# Mutating a helical minibinder against MraZ

The target was MraZ, a bacterial transcriptional regulator from the Microgenomates group; the sequence used may cover only one domain. The binding site lay across a set of largely hydrophobic strands, bordered by helices and charged loops.

Target sequence: MFLGKYEAALGEKKRITLPSKIVKYLTKQSVVIGKGFETCIYGYELGAWESSTRQYIDAPLLDKKARSVRRFIFSNSVVVPFDKQSRIVIPPFLIDYAGLSKEIIVVGSGDHFEIWDSLKWQKEWERLESIDE

Starting binder, 78 residues in three helices: QNPGYTNAKAVKNASEWFESYVKSLKGEKSPAVIESALKRLKSILEDFEKKAPDDEDDAFQDFSEKFIELQQDFAKAQ

The predicted pose of the binder on its target:
Amino acid sequence: MFLGKYEAALGEKKRITLPSKIVKYLTKQSVVIGKGFETCIYGYELGAWESSTRQYIDAPLLDKKARSVRRFIFSNSVVVPFDKQSRIVIPPFLIDYAGLSKEIIVVGSGDHFEIWDSLKWQKEWERLESIDE
Amino acid sequence: QNPGYTNAKAVKNASEWFESYVKSLKGEKSPAVIESALKRLKSILEDFEKKAPDDEDDAFQDFSEKFIELQQDFAKAQ
Repeated sequence: MFLGKYEAALGEKKRITLPSKIVKYLTKQSVVIGKGFETCIYGYELGAWESSTRQYIDAPLLDKKARSVRRFIFSNSVVVPFDKQSRIVIPPFLIDYAGLSKEIIVVGSGDHFEIWDSLKWQKEWERLESIDE
Repeated sequence: QNPGYTNAKAVKNASEWFESYVKSLKGEKSPAVIESALKRLKSILEDFEKKAPDDEDDAFQDFSEKFIELQQDFAKAQ
């Protein structure tokens, strides 16, 4: 379970150091990142992601629905290995989608984590707080 | 098991092999072949990171970028 909020930075080589409390729950040397429903990046533990998507990957090639789901998965997500310093490369299409600048926030969200531009996260947090009026 | 990545020659040989393998997969559309290839490349990247000297950080970055690009190329080909 991914919990907490952590400050991070997008480096010159477009790498982000994953927080140790996020990495603790990544059982493999890779993570899946993809477009979020909001203007952010969703990150998944690789084993859980593979288990949840297996039914679409193993479906016959003649199954048009399964092919469409596989196409969606591949076009919105990538598997990214992390290095000895727990850094991952963020591809340009996700940087652009999430509008990432230098300062970012990594947020635990239960079964996944999220990578946000720091200013966009501040706006989302303010929105969430206003709901509790 | 892959050979160790303890010197510049071994890193260069791994880079050339990686490039050649990625090139051989260009245009591949079979989900089973794609899945197997991506698992193999991921395993090679992880092994390189564990065994390579710390001063080969640029090589790991380069391999990671190529691995990510290959995944995107497969998605576009679908």

At the start, the binder's third helix lay over target Val78, Val79, Val80, Pro81 and Val89, with one end beside the basic patch of target Lys13, Arg15 and Arg87. Its second helix reached target Gln29, Leu46, Arg54 and Lys84. All structures were predicted, and every effect on binding was judged from a model's assessment of the interface, not measured. Each mutant was built on the best design so far and compared with it. Mutations always refer to the binder.

## The first helix and the Gln29 loop

N7D and L25K changed two first-helix residues, neither of which had a steady contact with the target. The mutant was a better predicted binder and became the best design so far. The new side chains made no steady contacts either, but the binder shifted. Its Leu38 met target Phe74, and its Lys42 and Asp57 gained salt bridges to target Glu50 and Lys13, respectively, while its Glu46 and Glu49 lost contacts. The benefit was presumably indirect and could not be assigned to either mutation.

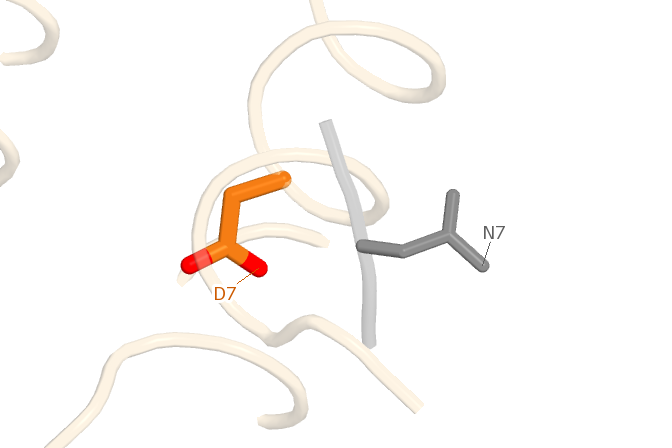
N7D, with the old binder laid onto the new pose and no target residue near enough to draw; close-ups show the old side chain in gray, the new one in orange and target residues in blue. Throughout, dashed lines are the polar contacts of just the one model drawn; the text follows the consensus of the predictions, so the two can differ.

N2H altered a binder loop residue with no steady contact, and E49N replaced a second-helix glutamate that only grazed target Gln29 and Ser30. The pair came out ahead in the prediction and was carried forward. His2 made no steady contact, whereas Asn49 hydrogen-bonded to the backbone of target Lys28 and rested against Gln29. A neutral amide can donate a hydrogen bond to a backbone carbonyl, which a carboxylate cannot, so E49N was the likelier contributor, although it was not tested alone.

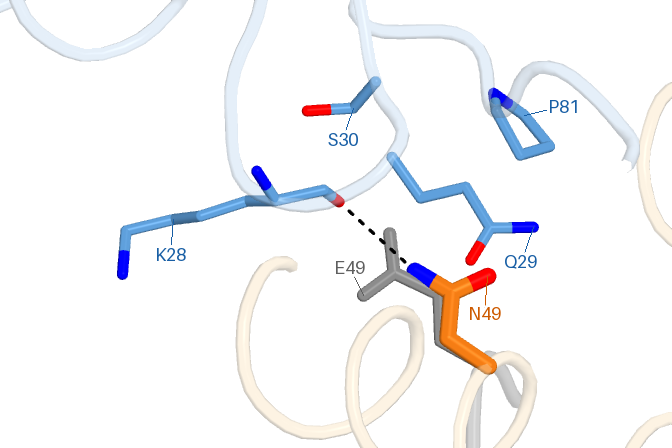
E49N with target Lys28, Gln29, Ser30 and Pro81.

## The hydrophobic strands and their margins

F63L and Q71T both fell in the third helix. Binder Phe63 had lain against target Pro81, and Gln71 had covered target Val78 and Val79 while hydrogen-bonding to the Val79 backbone. This mutant ranked far worse in the prediction and was dropped. The model could not place it with confidence, so no new contacts could be read. Threonine may have been too short to reach the strand backbone, but the loss of the aromatic ring at position 63 could also have mattered.

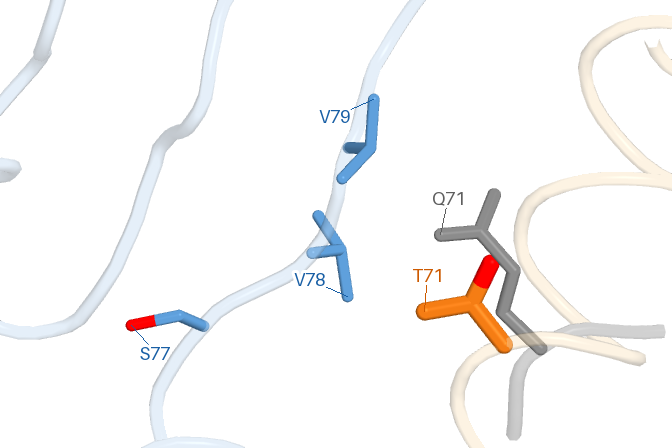
Q71T with target Ser77, Val78 and Val79.

Q72M replaced a binder glutamine that leaned on target Phe93. The mutation was predicted to be tolerated, with no real gain, and was not kept. Met72 touched the same ring, and binder Lys42 added packing against target Glu50. The contact with Phe93 apparently needed only a flexible chain of about this length, polar or not.

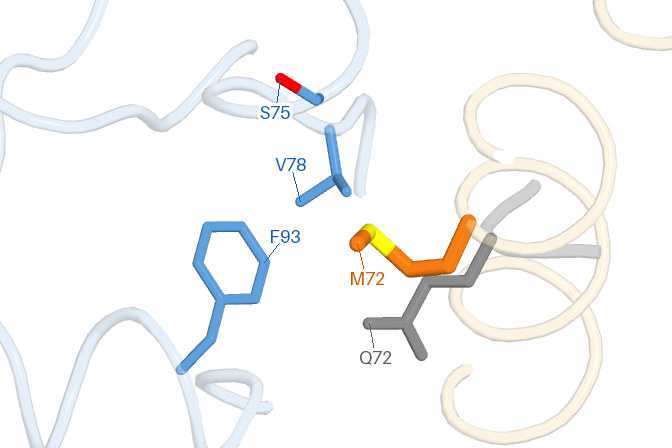
Q72M with target Ser75, Val78 and Phe93.

N49Q lengthened the binder amide that bonded to the target Lys28 backbone and touched Gln29. The modelled interaction was about as strong as before, and Asn49 stayed. Gln49 hydrogen-bonded to the backbones of both Lys28 and Gln29, suggesting that either amide could serve this loop.

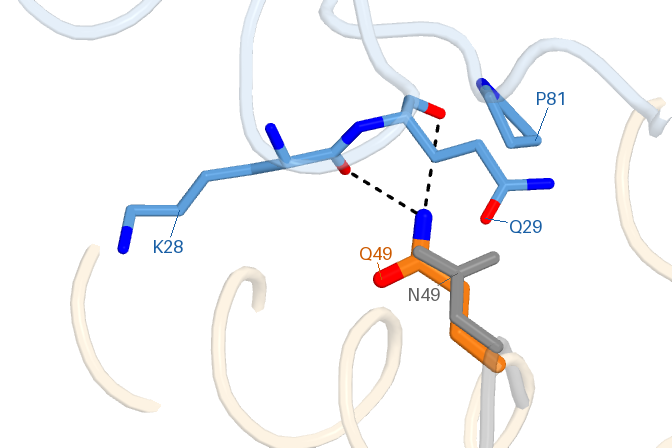
N49Q with target Lys28, Gln29 and Pro81.

K42L removed the binder lysine paired with target Glu50, and Q71Y put an aromatic ring in place of the glutamine lying on target Val78 and Val79. The combination was predicted to be severely damaging and was discarded. No reliable binding pose emerged. Tyrosine was probably ill shaped to reproduce the glutamine's bond to the Val79 backbone. Both replacements of Gln71 thus accompanied large losses, though each came with a second mutation.

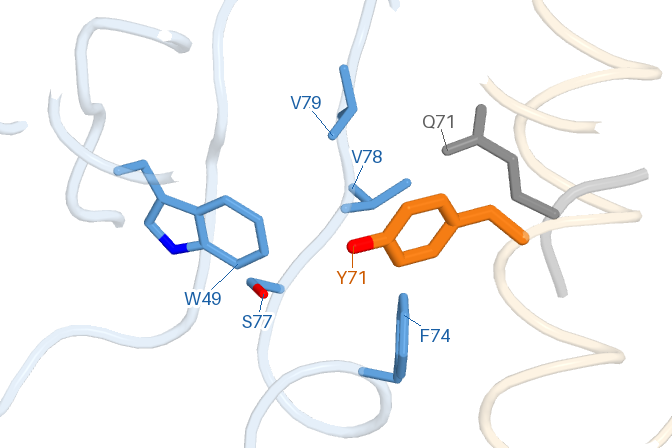
Q71Y with target Trp49, Phe74, Ser77, Val78 and Val79.

K42M also removed the charge facing target Glu50, and came with S64A, at a binder serine touching target Val89. The mutant ranked level with the best design so far and was not adopted. Met42 settled against target Leu46 and Val79, and Ala64 touched Pro81 as well as Val89. Binder Leu45 lost its contact with target Pro81, and Phe60 its contact with Arg87. The Glu50 salt bridge therefore seemed dispensable, which pointed more suspicion at Q71Y in the preceding mutant.

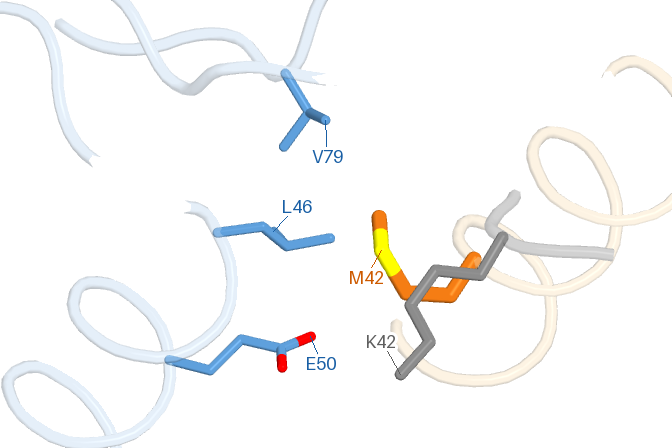
K42M with target Leu46, Glu50 and Val79.

S64I, made alone, put a branched hydrocarbon in place of the same serine beside target Val89. The modelled interaction became much stronger, and this mutant was the new best design so far. Ile64 packed against target Pro81 and Val89, and the binder moved. Its Tyr5 now lay against target Val23, Gln29 and Phe82, while its second helix gave up contacts with target Glu50, Arg54 and Phe74. A nonpolar side chain suited these hydrophobic neighbors, but much of the gain may have come from the new pose.

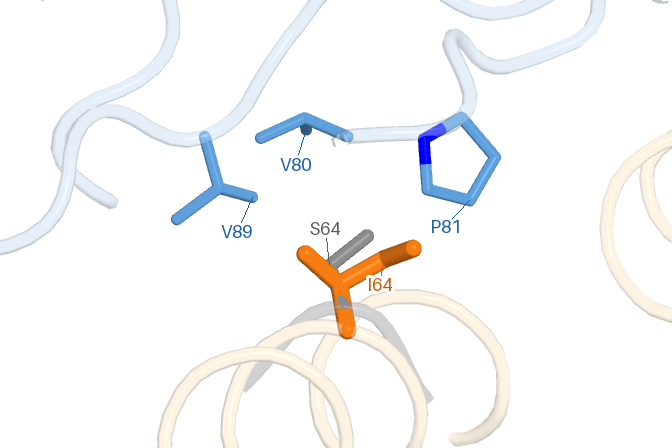
S64I with target Val80, Pro81 and Val89.

## The basic patch and the surrounding interface

E35S changed a binder glutamate that no longer had a steady contact. With it came Q61F, at a glutamine that lay against target Lys13 and hydrogen-bonded to its backbone. Predicted binding was essentially unchanged, and neither mutation was kept. Ser35 stayed clear of the target, while Phe61 spread over target Arg15, Asp83, Arg87 and Val89. Binder Asp57 lost its salt bridges to Lys13 and Arg15, and Tyr5 left target Val23. The added packing may simply have offset the lost polar contacts.

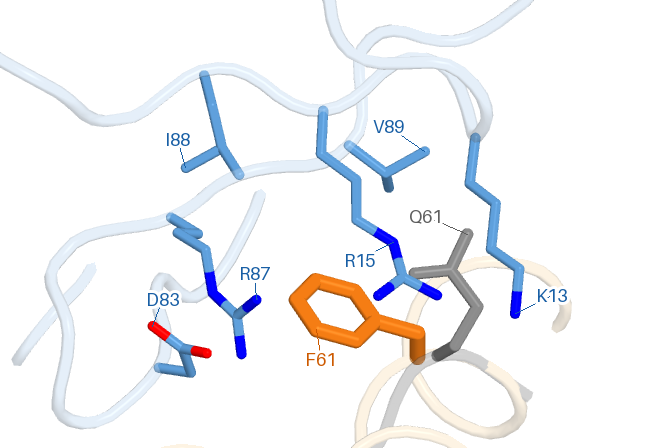
Q61F with target Lys13, Arg15, Asp83, Arg87, Ile88 and Val89.

Y21L and I68M replaced a binder tyrosine resting on target Phe74 and an isoleucine seated against target Val80 and Pro91. The mutant was a poorer predicted binder and was set aside. Leu21 scarcely reached Phe74. Met68 kept Pro91 but traded Val80 for Val78 and Val89, and binder Gln72 also reached Val78. Either the reduced contact with Phe74 or a looser fit of the flexible methionine could have caused the decline.

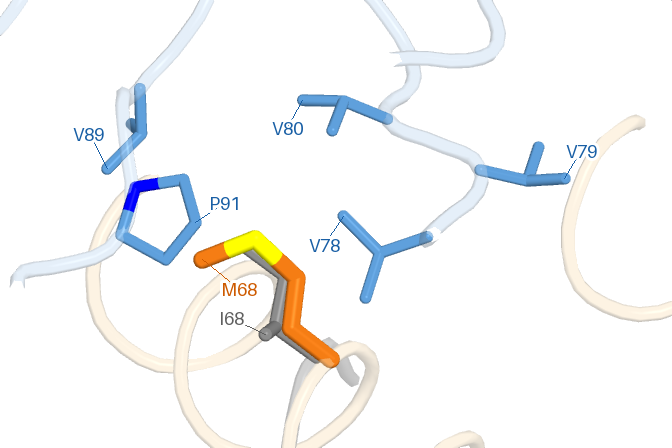
I68M with target Val78, Val79, Val80, Val89 and Pro91.

D7S, D57K and K76I were made together. In the current pose, binder Asp7 touched target Lys84 and bonded to its backbone. Asp57 formed salt bridges with target Lys13, Arg15 and Arg87, despite lying near target Asp83, and Lys76 had no steady contact. The mutant fell far behind in the prediction and was rejected. Its placement was too uncertain to interpret. Repulsion between Lys57 and the basic patch was the most plausible cause, though the other mutations could have contributed.

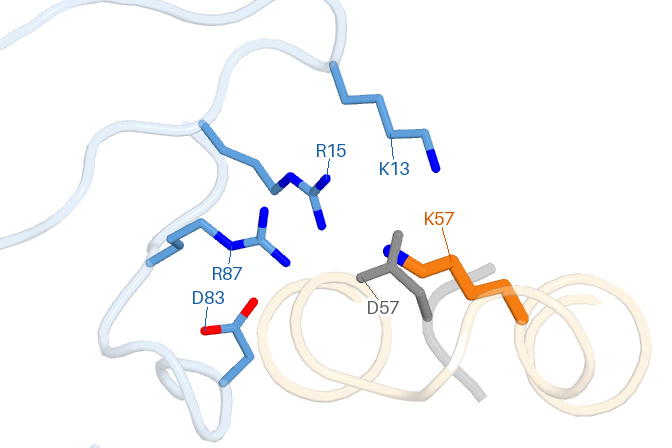
D57K, with the mutant laid onto the earlier design's pose, beside target Lys13, Arg15, Asp83 and Arg87.

L45T changed a second-helix leucine that had no steady contact in this pose. It made no appreciable difference to predicted binding, and the best design so far stood. Thr45 was equally detached, as expected for a position now outside the interface.

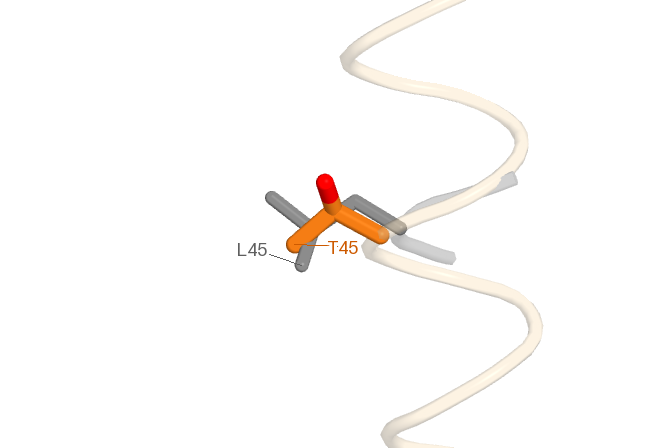
L45T, with no target residue near enough to draw.

N13Y enlarged a binder asparagine that just brushed target Lys28, and Q61W replaced the glutamine bonded to the target Lys13 backbone. The modelled interaction became weaker, and the mutant was not retained. Tyr13 packed on target Lys28 and Gln29, Trp61 covered target Arg15, Asp83, Arg87, Ile88 and Val89, and binder Trp17 reached target Glu50. As with Phe61, the binder lost the Asp57 salt bridge to Lys13 and the Tyr5 contact with Val23. A ring at position 61 appeared to add surface at the expense of polar pairing, although N13Y may have shared in the decline.

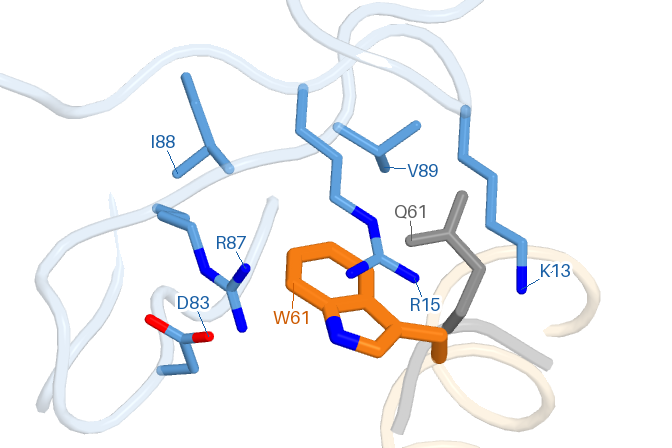
Q61W with target Lys13, Arg15, Asp83, Arg87, Ile88 and Val89.

D57N neutralized the binder aspartate at the basic patch, and A75L enlarged an alanine touching target Phe74. This pair was predicted to be highly damaging and was dropped. The binder shifted, and neither new residue held a steady contact. Binder Tyr5, Thr6 and Asp7 also lost contacts with target Val23, Gln29 and Lys84, respectively. Together with the D57K mutant, this suggested that the negative charge anchored the binder, although crowding by Leu75 could not be excluded.

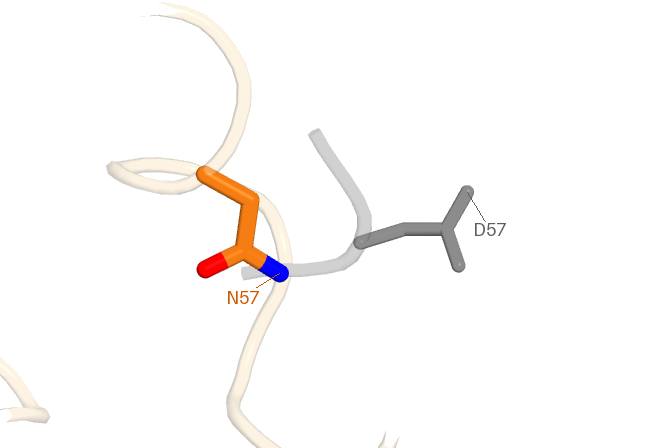
D57N, with the old binder laid onto the new pose and no target residue near enough to draw.

## The surface around Pro81

K12E and L45T changed binder residues without steady contacts, and I64A shortened the isoleucine lying on target Pro81 and Val89. The mutant ranked better in the prediction, and all three mutations were carried forward. Glu12 and Thr45 remained out of contact, and Ala64 kept only Val89. Binder Phe63 gained a contact with Pro81 as Ala14 lost one, and binder Asn13 met target Lys28 and bonded to its backbone.

Because L45T had been neutral alone, the gain more likely involved K12E or I64A, but the contacts did not distinguish them. Isoleucine was evidently not required at position 64. Alanine had brought no gain earlier, alongside K42M, so its value may have depended on the pose and the surrounding sequence.

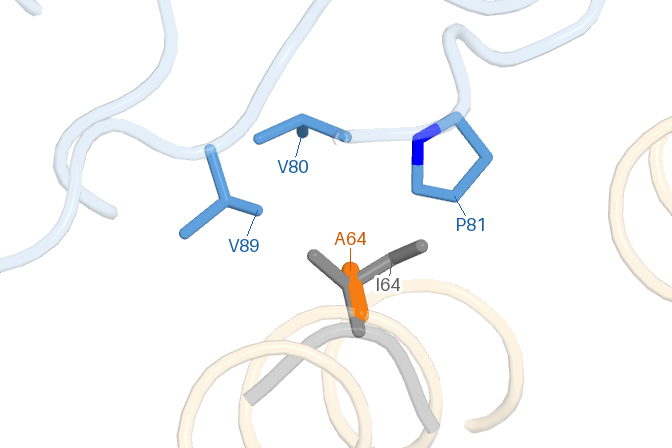
I64A with target Val80, Pro81 and Val89.

G4N altered a binder loop glycine with no steady contact, and F67M replaced a phenylalanine lying on target Pro81. The mutant came out neither ahead nor behind in the prediction and was not kept. Neither new side chain contacted the target steadily. The Phe67 contact seemed expendable, perhaps because binder Phe60 and Phe63 also covered Pro81.

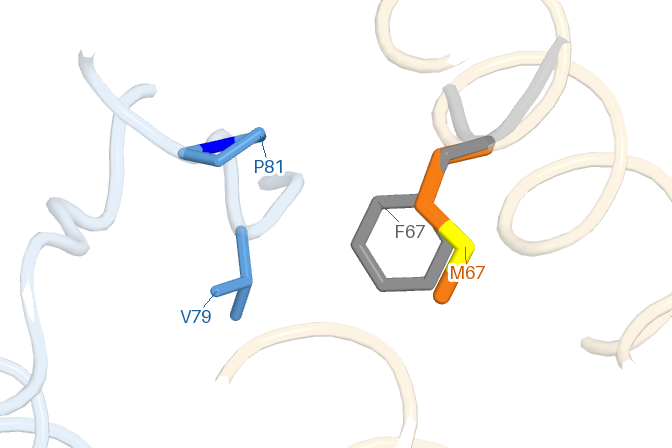
F67M with target Val79 and Pro81.

## The resulting interface

The best design overall was the K12E, L45T and I64A mutant. Relative to the start, it carried N2H, N7D, K12E, L25K, L45T, E49N and S64A. It was a far better predicted binder, with a confidently modelled interface formed by its N-terminal loop and its first and third helices.

Final sequence: QHPGYTDAKAVENASEWFESYVKSKKGEKSPAVIESALKRLKSITEDFNKKAPDDEDDAFQDFAEKFIELQQDFAKAQ

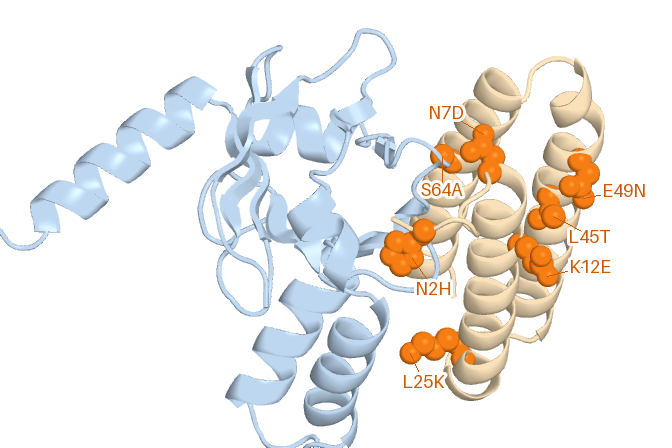
The final complex, with the target in pale blue, the binder in pale orange and side chains that differ from the start as orange spheres.

## What MraZ wants from a binder

The predictions favored two polar anchors on the binder's third helix: an acidic Asp57 facing target Lys13, Arg15 and Arg87, and Gln71 reaching the target Val79 backbone. Every mutant that altered either ranked far worse, although none changed it alone.

Between these anchors, the favored surface was mostly nonpolar. Binder Phe60 and Phe63 lay on target Pro81, alanine or isoleucine at position 64 met Val89, and Ile68 sat against Val78, Val80 and Pro91. Methionine was tolerated at positions 67 and 72. At the other side of the site, binder Tyr5 covered target Val23 and Phe82, while Thr6, Asp7 and Asn13 made backbone hydrogen bonds with target Gln29, Lys84 and Lys28, respectively. Those roles were seen in the models but not tested singly.

The predictions argued against a neutral or positive residue at position 57, and against threonine or tyrosine at 71. They also gave no reason to swap Gln61 for an aromatic ring, which touched more of the target without improving predicted binding and appeared to disturb the neighboring salt bridges.